The binder covers a largely hydrophobic surface on a polyketide cyclase/dehydrase/lipid transport protein from Rhodobacterales, where a helix rich in aromatic residues lies beside several loops. Every structure and outcome here is computed, not measured.

Target: MKTVEIEHDYAVPAERLWALVTDYDALAVVMAGIVSFDGLPEGRTRTGQSFDLMVSLFGKLPPQPYHMEVVLCDDDAMVLRSSEKGAGVKSWEHCLTVTPTAQGSRLTDRIEIDAGWMTPIFARWAKFLYRARHKPRLRILGLDK

Starting design, a 72-residue minibinder: MDEEAYRRFERVVEVALREIFPKDGDEGRRREALEAILRVAKDLDEDDFEVFLEMLFFFARSTLRRRRRFRQ

Backbone model:
């Protein structure tokens, strides 16, 4: 098992960032071109959601089954925790936190990964995927240059 | 990434896509997938490039394993 932690700063209020990162449609948009999703819920993340979906690498490769459970979505604390598995991963435990900063807000993604002997490769993949979300988020928030 | 490394990458991706989509009727799907992959790859740094390749081959092998089960 390996833990990966990624932080990104955004020049918007924390509430604006939280609304973005808890919106399933926004997730589909920020991952477009790298991963496409079929079967995401509509609307916002809520504690207790449990669903299966299909993920397609680059939107063009054969789809893989994936399972997601929302363990906690606390709008007051701005903390989202999910338990996920599939597409080669035995366990993907994700904790997402939004905190205010002097210049706006900070998104912290902490992921604990078990993919057996593939765990080191999936940890590097996680860093790539979560860094890749930053630029599309900047565009949605109107912050890109 | 230099031009020669990029061309080698492109050839490797084409090989992987023939394993993922092996039928003659799949040419259009392979071309679309190649274009999507290269669009992401052109903005990668060298470290991300290596991870990207490893994951592509991992998914290629996963697809082949599923086909073997159905052939049995």
């Amino acid at each position: 098992m390996k833990t990966v932690e990624i932080e990104h700063d955004y020049a918007v209020p924390a509430e604006r960032l939280w609304a973005l990162v808890t919106d399933y449609d926004a997730l589909a948009v920020v991952m477009a071109g790298i991963v496409s999703f079929d079967g995401l819920p509509e609307g916002r993340t809520r504690t207790g959601q449990s669903f299966d979906l299909m993920v397609s690498l680059f939107g063009k490769l054969p789809p893989q089954p994936y399972h997601m459970e929302v363990v906690l979505c606390d709008d007051d604390a701005m903390v989202l925790r999910s338990s996920e598995k599939g597409a080669g991963v035995k366990s993907w435990e994700h904790c997402l936190t939004v905190t205010p900063t002097a210049q706006g807000s900070r998104l912290t993604d902490r992921i604990e990964i078990d993919a057996g002997w593939m765990t080191p490769i999936f940890a590097r993949w996680a860093k790539f995927l979560y860094r890749a979300r930053h630029k599309p988020r900047l565009r949605i928030l109107g912050l890109d240059k | 990434m230099d031009e020669e490394a990029y061309r080698r990458f492109e050839r490797v991706v084409e090989v992987a896509l023939r394993e993922i989509f092996p039928k003659d009727g799949d040419e259009g799907r392979r071309r679309e997938a190649l274009e999507a992959i290269l669009r992401v790859a052109k903005d990668l740094d060298e470290d991300d490039f290596e991870v990207f390749l490893e994951m592509l081959f991992f998914f290629a092998r996963s697809t082949l394993r599923r086909r073997r089960r159905f052939r049995q």

The binder's third helix runs along target F122, R124, W125 and F128, while its first two helices meet the target loop bearing F58, K60, L61 and P62. Substitutions are always in the binder, and each round is compared with the template, the best design so far.

## Round 1: position 51

The substitution is V to L at position 51, where valine packs against target R124 and W125. Once it is introduced, the predicted interaction strengthens greatly, and this variant becomes the template. Leucine keeps both partners, and binder F52 now reaches target W125, although binder D48 leaves target F128. Leucine's longer reach and greater helix propensity may both help.

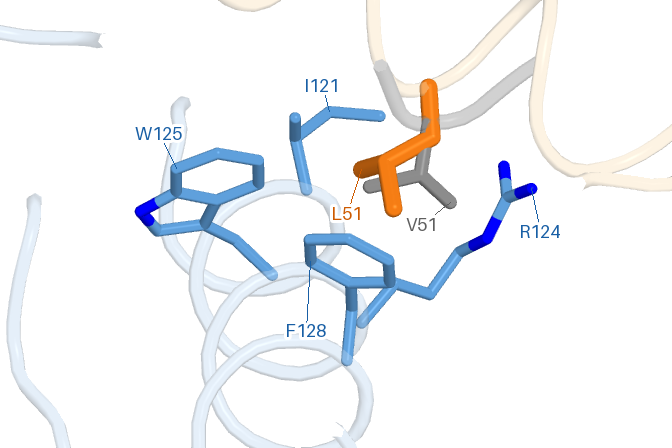
V to L at position 51 (old side chain gray, new orange), with target I121, R124, W125 and F128 in blue. These views use one predicted model apiece and draw its polar contacts as dashes; only those that persist from model to model count as bonds in the text.

## Round 2: positions 40 and 66

V to A at position 40 accompanies R to F at position 66. The valine touches target I34 and F58; the arginine grazes target Q64. In silico, affinity declines. Alanine retains only target F58, and phenylalanine finds no lasting partner. Thinner hydrophobic packing is a plausible cause, though either substitution could contribute.

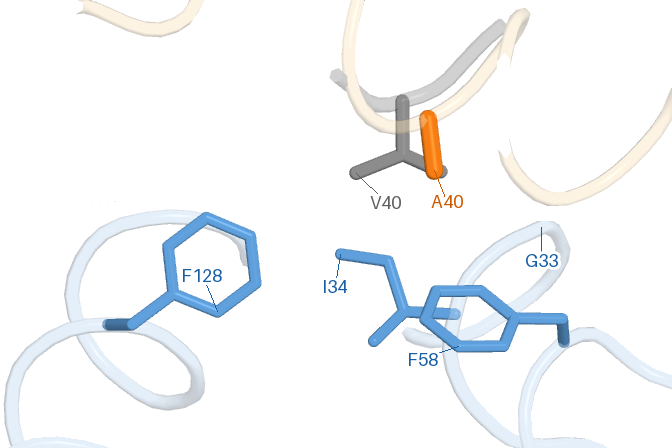
V to A at position 40, with target G33, I34, F58 and F128.

## Round 3: positions 21 and 59

This round combines F to D at position 21 with F to L at position 59. The first ring lies against target L61 and P62, the second against target L57 and A87. The pair is predicted to make a far looser binder. No reliable pose emerges, so new contacts are unknown, but a carboxylate probably suits leucine and proline neighbors poorly.

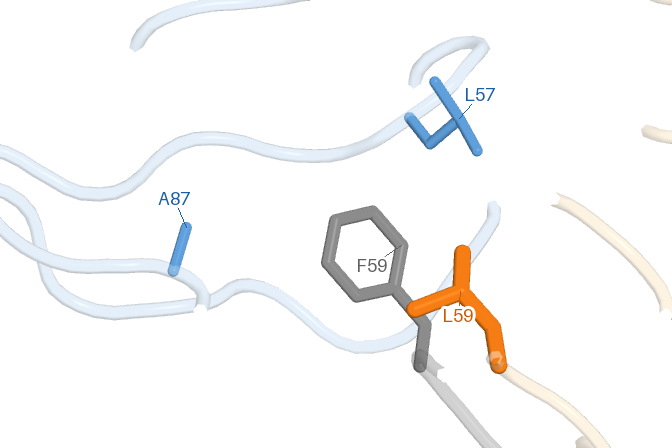
F to L at position 59, with target L57 and A87.

## Round 4: positions 52 and 56

Here we have F to K at position 52 and L to I at position 56. Both original residues touch target F58, and the phenylalanine also meets target W125 and F128. This form performs much worse than the template in the prediction. Both replacements touch target F58, but lysine misses the other two rings. Trading aromatic packing for a charge is the likelier culprit.

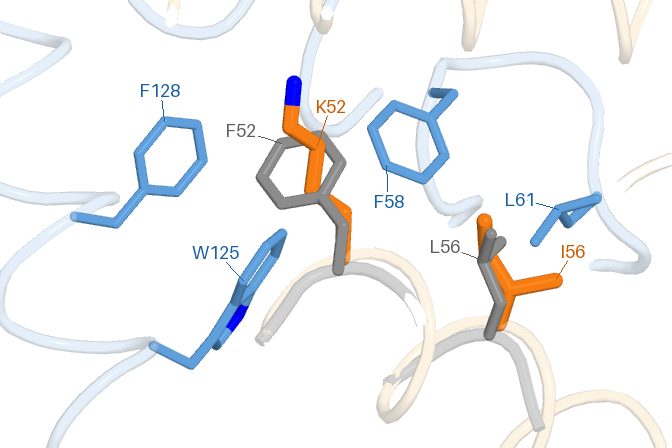
F to K at position 52 and L to I at position 56, with target F58, L61, W125 and F128.

## Round 5: positions 58 and 59

F to Y at position 58 joins F to V at position 59. Binder F58 rests on target G88, M118 and F122, and binder F59 on target L57 and A87. Per the model, the pair probably enhances recognition, and both enter the template. Tyrosine keeps the packing and adds a hydrogen bond to the backbone of target G88, while valine touches target L61 instead. Either change could explain the gain.

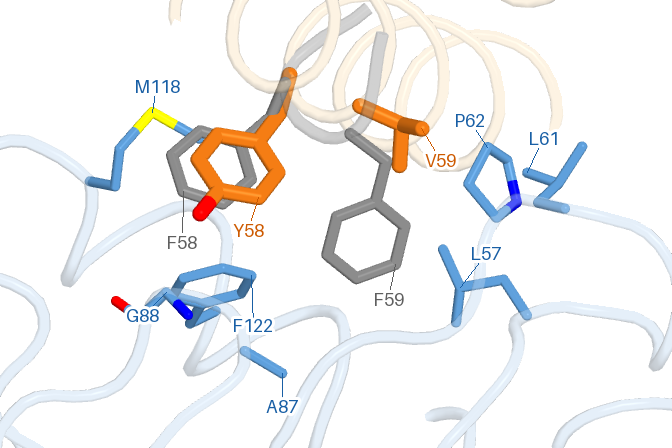
F to Y at position 58 and F to V at position 59, with target L57, L61, G88, M118 and F122.

## Round 6: positions 21 and 58

We pair F to M at position 21 with Y to W at position 58. The phenylalanine covers target L61 and P62; the tyrosine bonds to target G88 and contacts target M118 and F122. The predicted result is a large setback. Methionine only brushes target K60 and L61. Tryptophan reaches target Q64 and A87 but loses F122 and the hydrogen bond, so both sites seem to fit less well.

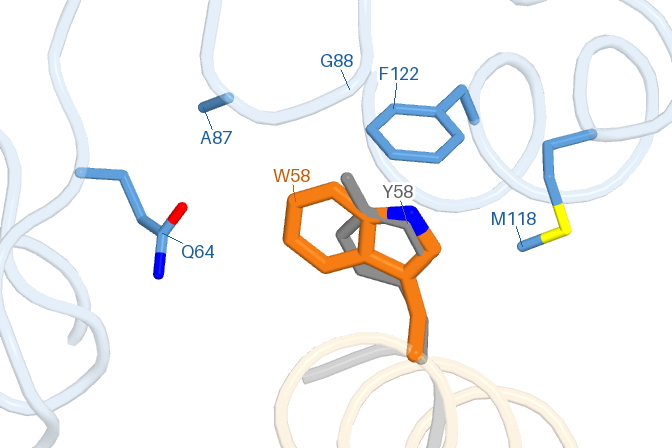
Y to W at position 58, with target Q64, A87, G88, M118 and F122.

## Round 7: position 54

The substitution is E to D at position 54, where glutamate leans on target I121. With it in place, the modelled interaction is essentially unaltered, and the template stays. Aspartate still touches target I121, suggesting that the extra methylene matters little.

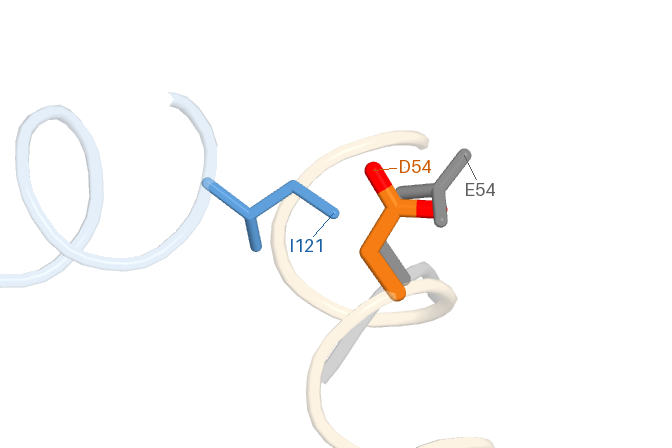
E to D at position 54, with target I121.

## Round 8: positions 51 and 52

L to F at position 51 comes with F to W at position 52. The leucine contacts target R124 and W125, the phenylalanine target F58, W125 and F128. Computed affinity falls sharply. Binder F51 adds target F128, but binder W52 loses target W125, and binder V59 leaves target L61. Two enlarged neighbors may crowd this pocket.

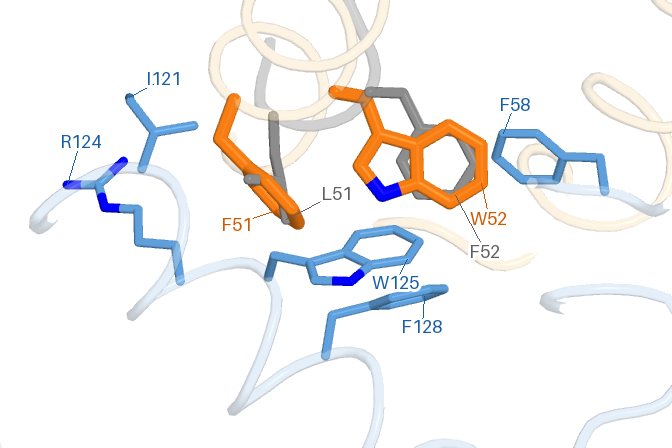
L to F at position 51 and F to W at position 52, with target F58, R124, W125 and F128.

## Round 9: positions 51 and 55

Next come L to Q at position 51 and M to Y at position 55. Both original residues pack against target W125, with leucine also on target R124 and methionine on target F122. The expected binding is much looser, and the model cannot place the binder with confidence. A polar amide and a bulky, rigid ring could each disturb this hydrophobic patch.

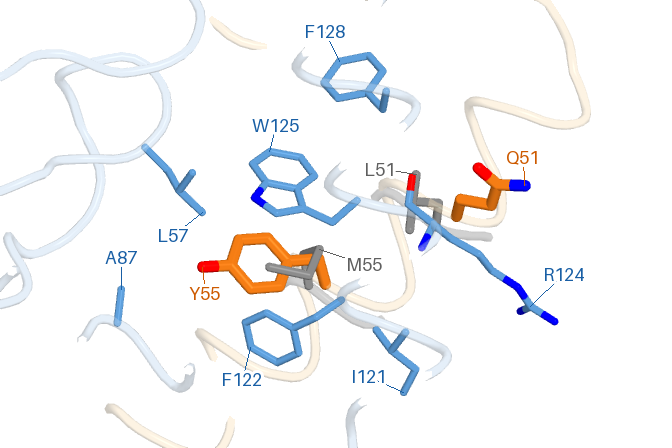
L to Q at position 51 and M to Y at position 55, with target F122, R124 and W125.

## Round 10: positions 37 and 51

I to V at position 37 accompanies L to T at position 51. The isoleucine touches target F58, the leucine target R124 and W125. This form is predicted to perform far worse. Both replacements keep those partners, but a backbone hydrogen bond between binder D47 and target R124 disappears. Threonine, short and partly polar, may cover target W125 poorly.

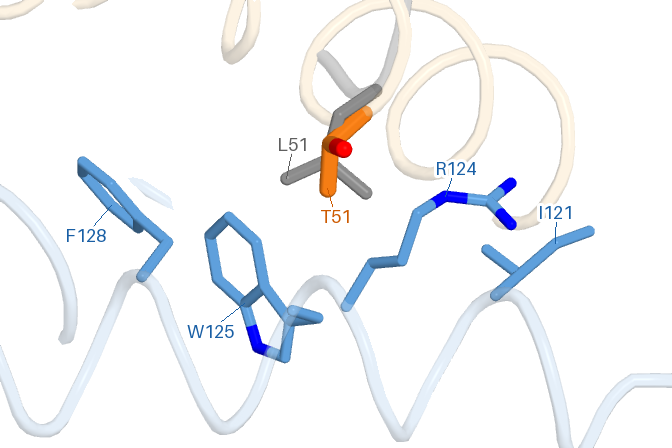
L to T at position 51, with target I121, R124, W125 and F128.

## Round 11: positions 51 and 61

This round tests L to I at position 51 with R to L at position 61. The leucine sits on target R124 and W125, while the arginine skims target W117 and M118. The model suggests severely impaired recognition. Isoleucine keeps both partners and binder L61 has no steady contact, while the hydrogen bonds from binder D47 and Y58 vanish. Isoleucine branches near the backbone, like valine and threonine, and may shift the helix, though the arginine's loss could also matter.

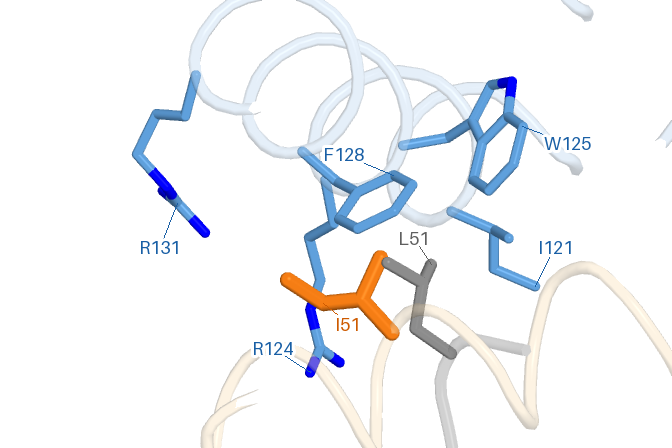
L to I at position 51, with target I121, R124, W125, F128 and R131.

## Round 12: positions 51 and 56

We combine L to F at position 51 with L to I at position 56. Binder L51 contacts target R124 and W125; binder L56 lightly touches target F58 and L61. The prediction is a neutral change, so neither is kept. Phenylalanine adds target F128 and isoleucine packs more closely, perhaps offsetting contacts lost elsewhere. Their tolerance here points toward position 52 as the problem in rounds 4 and 8.

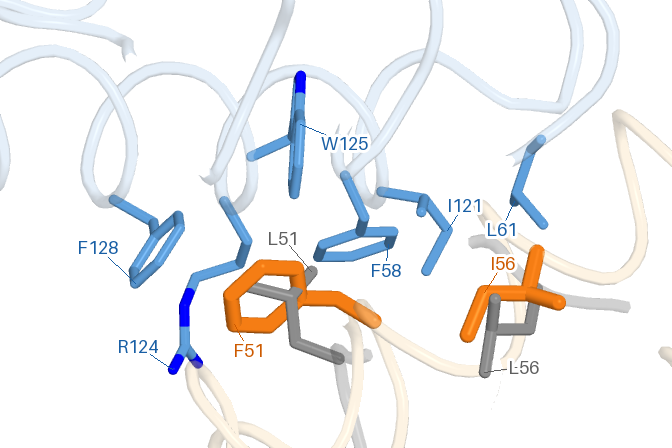
L to F at position 51 and L to I at position 56, with target F58, L61, R124, W125 and F128.

## Round 13: position 52

The substitution is F to R at position 52, whose ring nestles among target F58, W125 and F128. Once it is introduced, the predicted interaction weakens drastically, leaving no dependable pose. This lone change suggests that the aromatic pocket accommodates a charge badly.

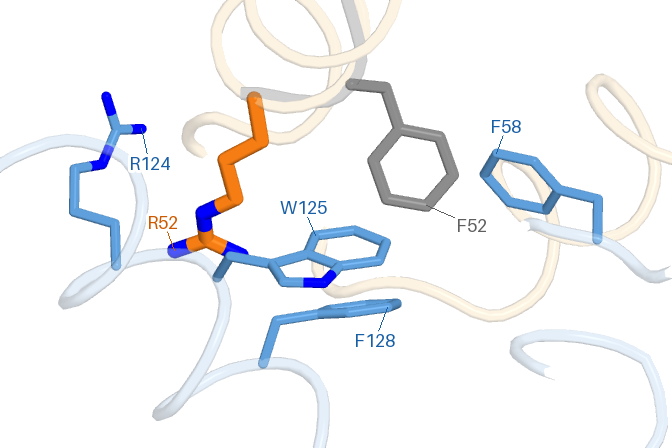
F to R at position 52, laid onto the earlier design's pose, with target F58, R124, W125 and F128.

## Round 14: position 37

We test I to K at position 37, where isoleucine packs against target F58. In silico, affinity drops steeply, and the binder's placement becomes uncertain. Lysine probably brings a charge to a site that needs nonpolar packing.

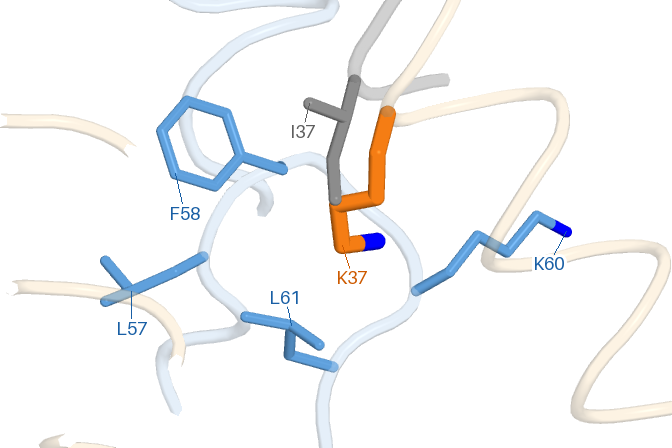
I to K at position 37, with target L57, F58, K60 and L61.

## Round 15: positions 6 and 63

Y to F at position 6 joins T to Q at position 63. The tyrosine has no steady target contact, and the threonine just reaches target P62. The pair likely makes a tighter binder in the model, and both enter the template. Glutamine packs against target P62, while phenylalanine stays off the interface. Glutamine's longer reach may help, but an indirect effect from position 6 remains possible.

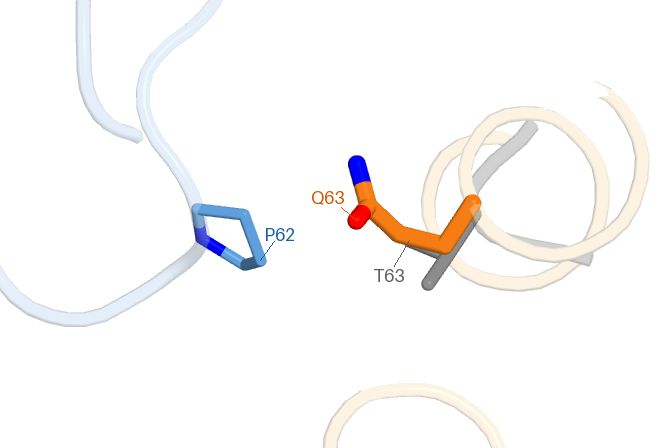
T to Q at position 63, with target P62.

## Round 16: position 51

The substitution is L to S at position 51, replacing the leucine against target R124 and W125. This form performs far worse in the prediction. Serine retains target R124 but loses W125, suggesting that covering the tryptophan is central to this position's role.

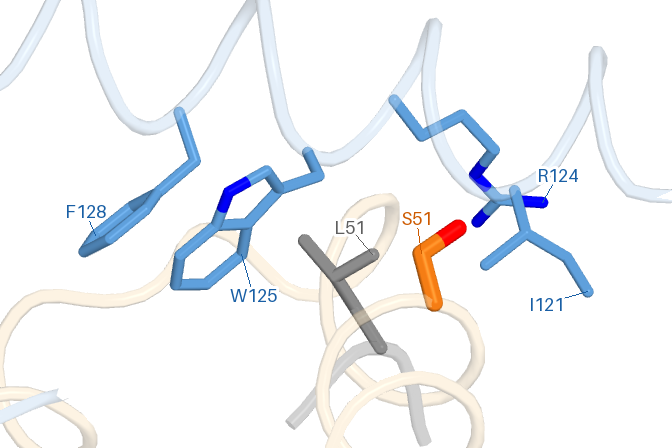
L to S at position 51, with target I121, R124, W125 and F128.

## Round 17: position 24

We test D to R at position 24, where aspartate makes no lasting target contact. Per the model, recognition probably remains intact, and the template stays. Arginine also has no steady partner, which may explain why reversing the charge matters so little.

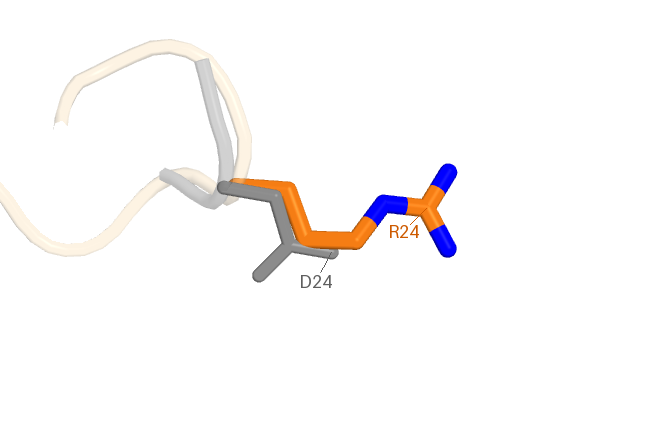
D to R at position 24, with no target residue close enough to draw.

## Round 18: positions 19 and 37

E to L at position 19 accompanies I to V at position 37. The glutamate lies off the interface, and the isoleucine touches target F58. The predicted change is neutral, so neither is kept. Leucine finds no partner, while valine preserves the contact with target F58. This points toward threonine as the liability in round 10.

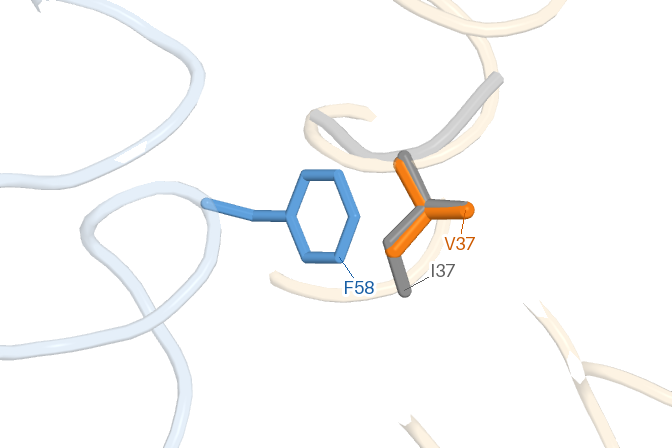
I to V at position 37, with target F58.

## What the predictions favor

The best design comes from round 15 and is predicted to bind far better than the start, with a confidently modelled interface. Its new residues are F6, L51, Y58, V59 and Q63.

Final design: MDEEAFRRFERVVEVALREIFPKDGDEGRRREALEAILRVAKDLDEDDFELFLEMLFYVARSQLRRRRRFRQ

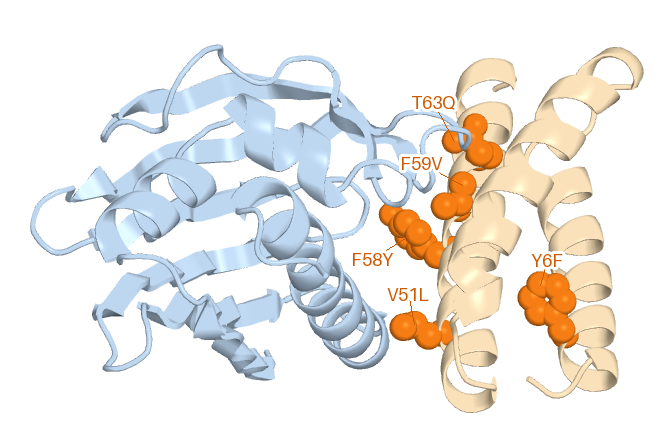
The final complex, with the target pale blue, the binder pale orange and side chains that differ from the start as orange spheres.

The predictions favor a hydrophobic core on the binder's third helix: leucine at position 51 over target R124 and W125, and phenylalanine at position 52 among target F58, W125 and F128. Position 37 needs a nonpolar side chain against target F58, with isoleucine or apparently valine sufficing.

Paired substitutions give less certain support for binder F21 on target L61 and P62, V40 on target I34, and M55 on target F122 and W125. The same caution applies to binder Y58 bonding to target G88, V59 on target L61, and Q63 on target P62.

The model disfavors charges at binder positions 37 and 52, and polar side chains or those branched near the backbone at position 51. Tryptophan at 52 or 58 is also suspect, so extra bulk is no dependable route to tighter predicted binding.